The target is a GAF domain-containing protein from Actinomycetes.

Target sequence: MTRPELSVARAFADLADALVDDFDLIDFLHLVAVRSQQSLGVDAVGILLADNHGGLNVVAASSEAARLLELFQLQAAEGPCLECYLSGTTVSSPDLAAEARWPRFVTHALKAGYRGVHAVPMRLHDTTIGGIDCAR

Starting nanobody, numbered sequentially rather than by an antibody scheme: EVQLQESGGGLVQAGGSLRLSCAASGSISAYYQTGWYRQAPGKQREVVAVIQSNGKTLYVDSVKGRFTISRDNAKNTVYLQMNSLKPEDTAVYYCNVRGSEDPDEGEWGKGTLVTVSS

The structures and the effects of each mutation are inferred from computed predictions, not measured.

## Mutant 1

Our model suggests that changing the binder's tyrosine 32 to isoleucine, leucine 58 to isoleucine and aspartate 102 to glycine greatly hinders recognition of the target. In the starting design, Tyr32 in CDR1 lies against the target's Arg123, Asp126 and Thr127 and hydrogen-bonds to Thr128. Leu58 in CDR2 rests on the target's Tyr85 and Leu86, while Asp102 in CDR3 has no steady partner. The mutant cannot be placed reliably. Isoleucine's branch near the backbone may fit poorly, but no one mutation can be blamed.

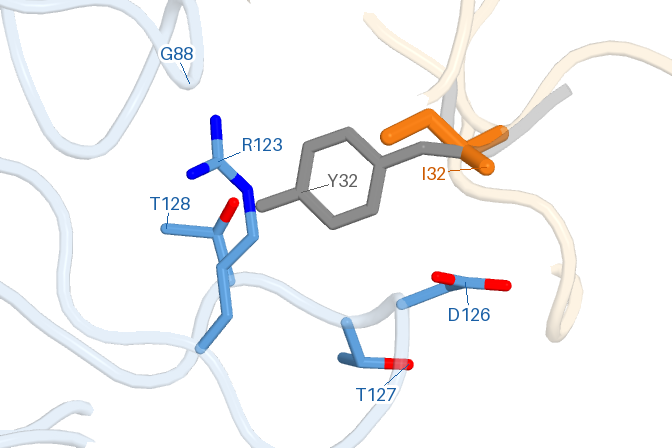
Tyrosine 32 to isoleucine near the target's Arg123, Asp126 and Thr128, with the old side chain gray, the new one orange and target residues blue. Here and below, any dashes link polar atoms that lie close in one sampled model; the discussion ignores those that don't recur across predictions.

## Mutant 2

With leucine 58 to glycine, arginine 98 to tryptophan and proline 103 to valine, predicted affinity comes out far behind the starting design. In CDR3, Arg98 leans on the target's Thr89 and Pro103 on its Arg123. Glycine removes a hydrophobic side chain, tryptophan adds a rigid bulky one and valine frees the backbone. Any of these could explain why no dependable pose emerges.

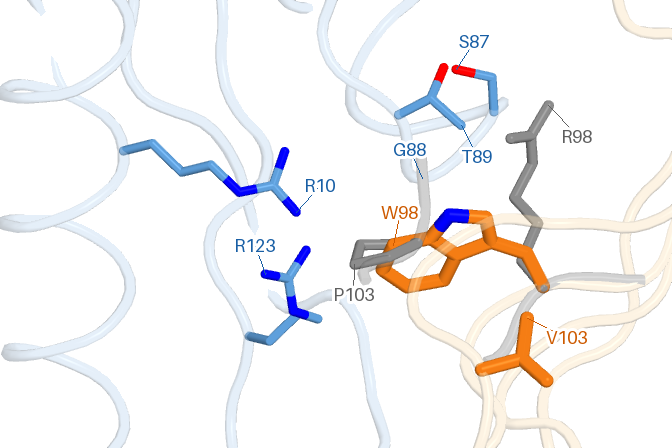
Arginine 98 to tryptophan and proline 103 to valine, laid onto the earlier pose near the target's Thr89 and Arg123.

## Mutant 3

As far as predicted binding goes, arginine 98 to threonine is highly detrimental. This mutation alone leaves the binder's placement uncertain. Threonine is short and uncharged, and may not reach the target's Thr89 as arginine does.

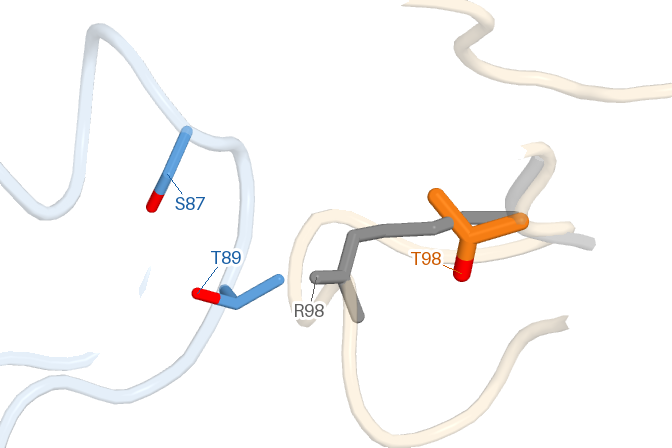
Arginine 98 to threonine, laid onto the earlier pose beside the target's Ser87 and Thr89.

## Mutant 4

The mutant with valine 50 to isoleucine, tyrosine 59 to phenylalanine and aspartate 102 to asparagine looks like a big step backward in the model. Val50 and Tyr59 in CDR2 only graze the target's Leu86, and Asp102 has no lasting contact. These sparse contacts do not explain why such conservative mutations leave the complex unresolved.

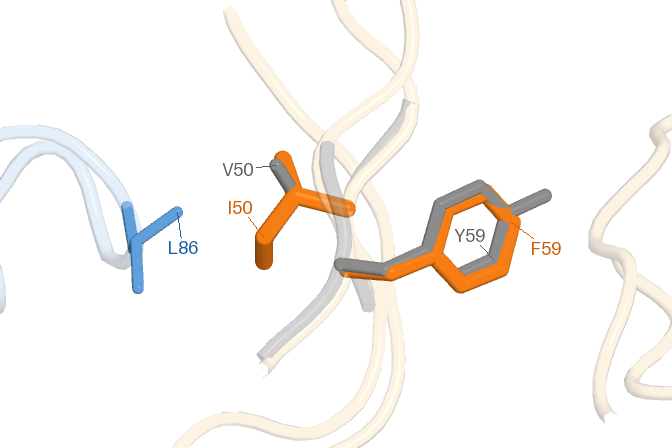
Valine 50 to isoleucine and tyrosine 59 to phenylalanine, laid onto the earlier pose by the target's Leu86.

## Mutant 5

Carrying tyrosine 32 to phenylalanine and leucine 58 to valine, this mutant is predicted to bind less strongly than the starting design. Phenylalanine keeps the ring but loses the hydroxyl, and valine shortens the side chain facing the target's Tyr85 and Leu86. The pose is uncertain, and the two effects cannot be separated.

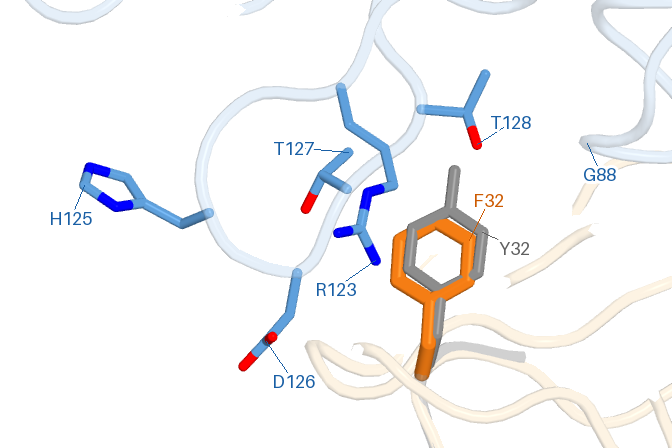
Tyrosine 32 to phenylalanine near the target's Arg123, Asp126, Thr127 and Thr128.

## Mutant 6

For proline 103 to isoleucine, the computed call on binding is strongly unfavorable. Pro103 lies against the target's Arg123, whereas the mutant finds no convincing position. A branched hydrophobic side chain may be a poor match for this charged surroundings.

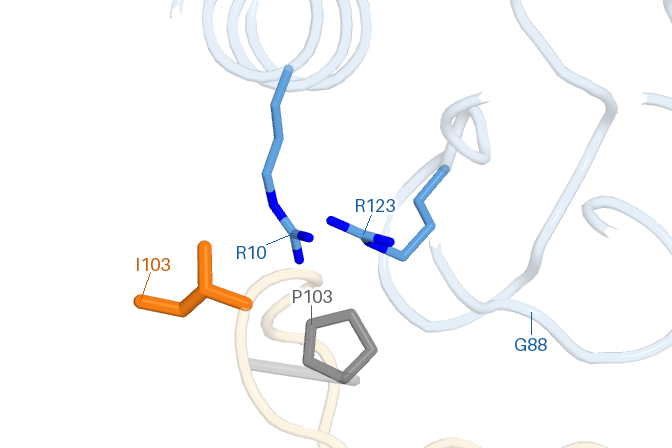
Proline 103 to isoleucine, laid onto the earlier pose near the target's Arg10 and Arg123.

## Mutant 7

Our model suggests that glutamine 52 to arginine severely hinders recognition. Gln52 in CDR2 just brushes the target's Thr127 and Thr128. A longer, charged side chain may be hard to accommodate there, though without a trustworthy pose this remains an inference.

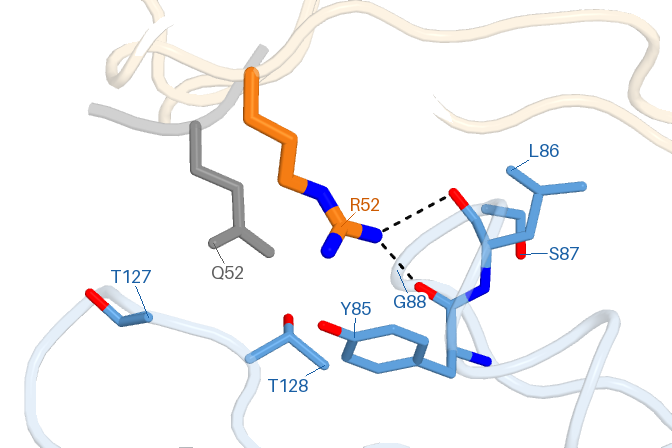
Glutamine 52 to arginine near the target's Tyr85, Thr127 and Thr128.

## Mutant 8

The predicted affinity of the valine 50 to alanine mutant falls behind that of the starting design. Val50 makes only glancing contact with the target's Leu86, yet trimming it leaves the docking in doubt. Its size and shape may help support neighboring binder residues.

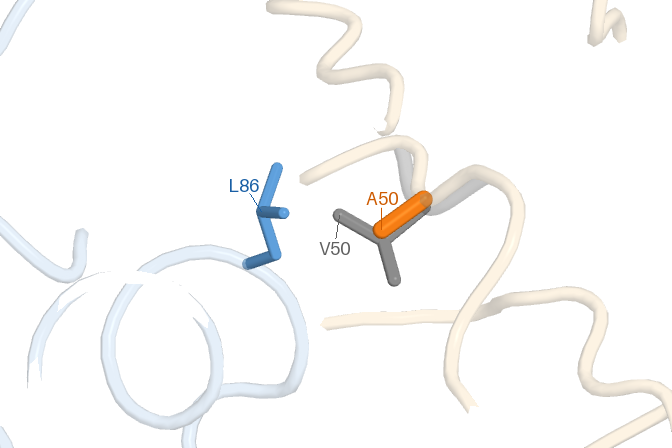
Valine 50 to alanine beside the target's Leu86.

## Mutant 9

In terms of modelled binding, arginine 98 to serine is very detrimental. As with threonine, a small polar residue replaces the long side chain resting on the target's Thr89, and no clear pose results. Together, the two mutants suggest that arginine's reach or charge matters.

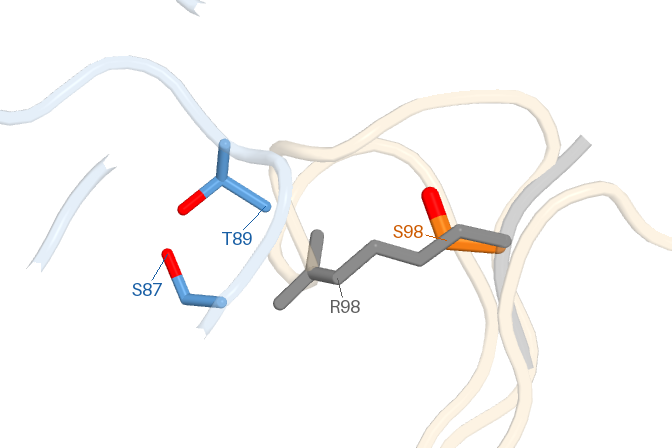
Arginine 98 to serine, laid onto the earlier pose beside the target's Ser87 and Thr89.

## Mutant 10

Combining glutamine 52 to serine, lysine 56 to tyrosine and tyrosine 59 to valine looks like a major setback in the prediction. Lys56 hydrogen-bonds to the target's Tyr85, while the other two residues touch the target only lightly. With CDR2 smaller at two positions and bulkier at the third, the binder has no reliable placement, and the cause cannot be narrowed down.

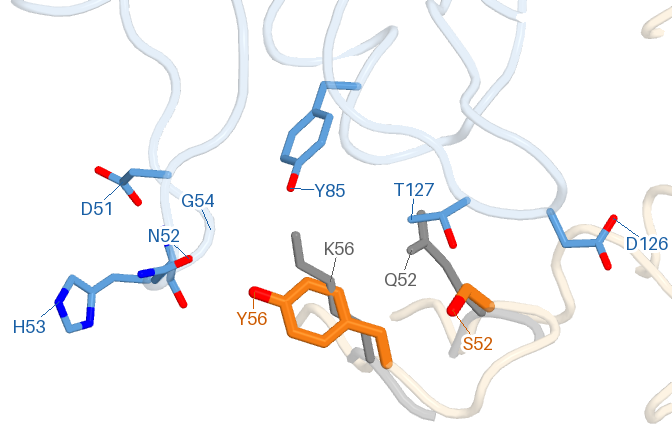
Lysine 56 to tyrosine and glutamine 52 to serine, laid onto the earlier pose near the target's His53, Tyr85 and Thr127.

## Mutant 11

With tyrosine 32 to phenylalanine and glutamine 33 to arginine, the binder is expected to bind less strongly. Gln33 in CDR1 hydrogen-bonds to the backbone of the target's Ser87. Arginine may be too long to make that bond comfortably, but the pose is unclear and position 32 changes too.

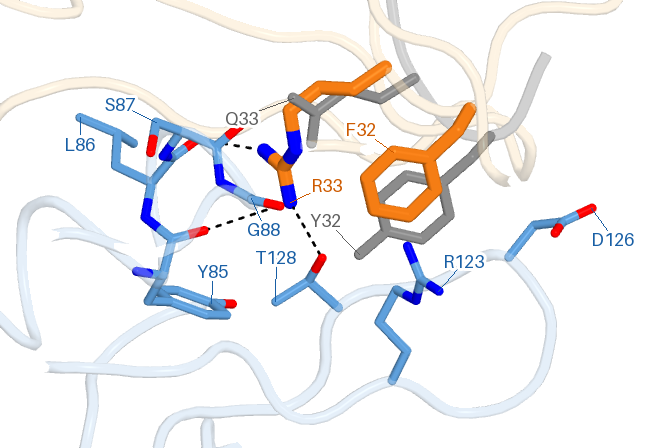
Tyrosine 32 to phenylalanine and glutamine 33 to arginine near the target's Ser87, Arg123 and Thr128.

## Mutant 12

Tyrosine 32 to leucine, glutamine 52 to histidine and arginine 98 to histidine together receive a very unfavorable binding prediction. The mutations alter contacts with the target's Arg123 to Thr128 stretch and its Thr89, and no credible complex emerges. Given the single mutants at position 98, losing that arginine could be enough. None of the mutations so far is carried forward.

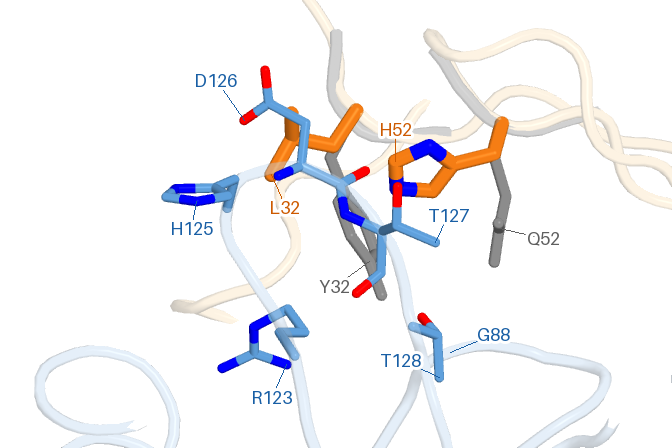
Tyrosine 32 to leucine and glutamine 52 to histidine, laid onto the earlier pose near the target's Asp126, Thr127 and Thr128.

## Mutant 13

Our model suggests that lysine 56 to leucine enhances recognition of the target. The hydrogen bond to the target's Tyr85 disappears, and leucine only skims that residue. Meanwhile, the binder's Gln52 gains a hydrogen bond to the backbone of the target's Thr128. A shorter, uncharged side chain may let CDR2 settle more favorably. This mutant becomes the best design so far.

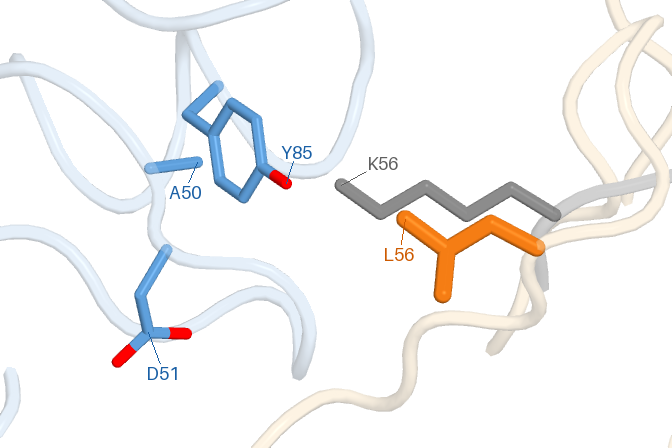
Lysine 56 to leucine near the target's Ala50, Asp51 and Tyr85.

## Mutant 14

With tyrosine 32 to phenylalanine, glutamine 33 to asparagine and proline 103 to arginine, predicted affinity comes out ahead of mutant 13. Phe32 gives up tyrosine's hydrogen bonds to the target's Thr128 but lies against Arg123, Asp126, Thr127 and Thr128. The shorter Asn33 keeps the bond to the target's Ser87 backbone.

Arg103 lacks proline's contact with the target's Arg123 and sits near its like-charged Arg3. The binder's Val60 also leaves the target's Leu86, and its Asp104 loses hydrogen bonds to the target's Thr90. These contacts do not explain the gain, although the Tyr32 hydroxyl is evidently dispensable here. All three mutations are carried forward.

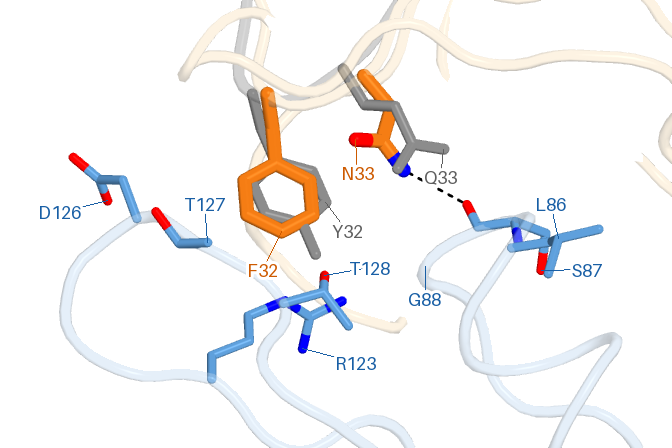
Tyrosine 32 to phenylalanine and glutamine 33 to asparagine near the target's Ser87, Arg123 and Thr128.

## Mutant 15

For predicted binding, tyrosine 31 to phenylalanine with phenylalanine 32 to methionine is beneficial relative to mutant 14. Position 31 in CDR1 has no steady target contact before or after. Met32 keeps the target's Arg123 and Asp126 as partners but drops Thr127 and Thr128. Its flexible chain may fit better than a ring, though neither mutation is tested alone. Both join the best design so far.

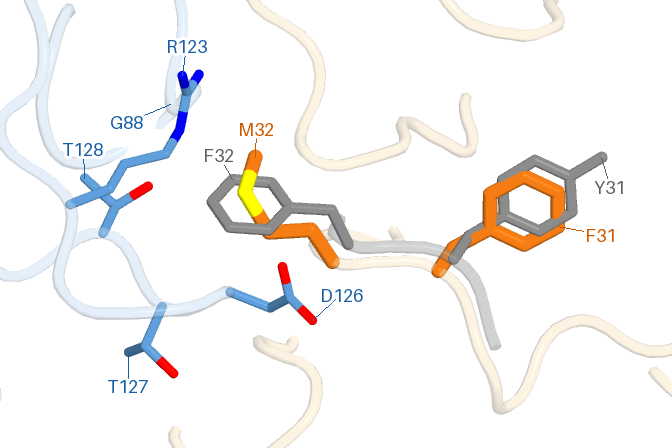
Phenylalanine 32 to methionine and tyrosine 31 to phenylalanine near the target's Arg123, Asp126 and Thr127.

## Mutant 16

Returning phenylalanine 31 to tyrosine and asparagine 33 to glutamine looks like a large step backward from mutant 15 in the model. Position 31 still has no steady partner, and Gln33 fails to keep the bond to the target's Ser87 backbone. The pose shifts, costing the binder's Tyr37 its contact with the target's Ser87 and the binder's Ser100 its backbone hydrogen bond to the target's Arg123. Glutamine makes the Ser87 bond in the starting design, so the preferred length may depend on its neighbors, and position 31 could also contribute. Neither mutation is kept.

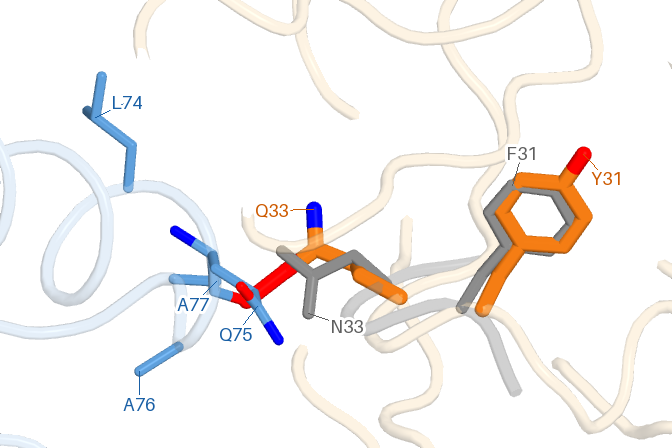
Asparagine 33 to glutamine and phenylalanine 31 to tyrosine, with the old binder laid onto the new pose near the target's Leu74 to Ala77.

## The final design

Mutant 15 is the best overall, with a confidently modelled interface and far better predicted binding than the start. It carries Phe31, Met32, Asn33, Leu56 and Arg103.

Final sequence: EVQLQESGGGLVQAGGSLRLSCAASGSISAFMNTGWYRQAPGKQREVVAVIQSNGLTLYVDSVKGRFTISRDNAKNTVYLQMNSLKPEDTAVYYCNVRGSEDRDEGEWGKGTLVTVSS

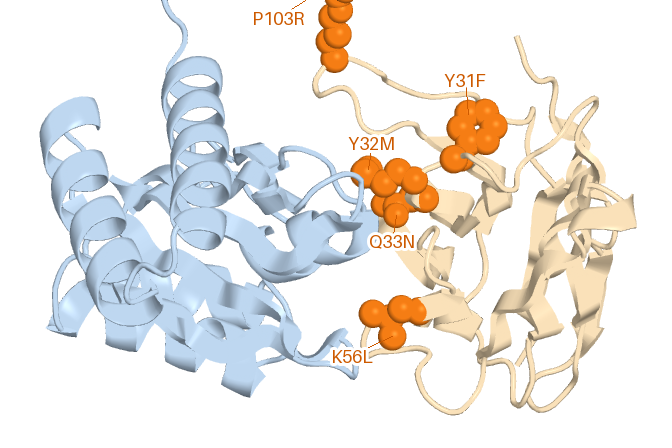
The whole final complex, with the target pale blue, the binder pale orange and side chains that differ from the start as orange spheres.

## What the target wants

The predictions favor hydrophobic cover over the target's Tyr85 to Ser87 helical segment, supplied by the binder's Leu58 and framework Tyr37 and Val47. Leu56 lies alongside on the target's His53. A short amide at binder position 33 bonds to the Ser87 backbone, and Arg98 reaches the target's Thr89.

At the target's Arg123 and Asp126, they favor a nonpolar side chain at binder position 32, methionine in the best design. The binder's Asp102 forms a salt bridge to Arg123, and its Ser100 backbone hydrogen-bonds to the same residue. Two binder glutamines add hydrogen bonds: Gln52 to the target's Thr128 backbone and framework Gln44 to its Arg101.

The clearest mutations to avoid, each unfavorable alone in the predictions for the starting design, are serine or threonine at 98, arginine at 52, alanine at 50 and isoleucine at 103. Keeping Leu58, and keeping Phe31 and Asn33 together, is also favored, though that evidence comes only from combined mutations.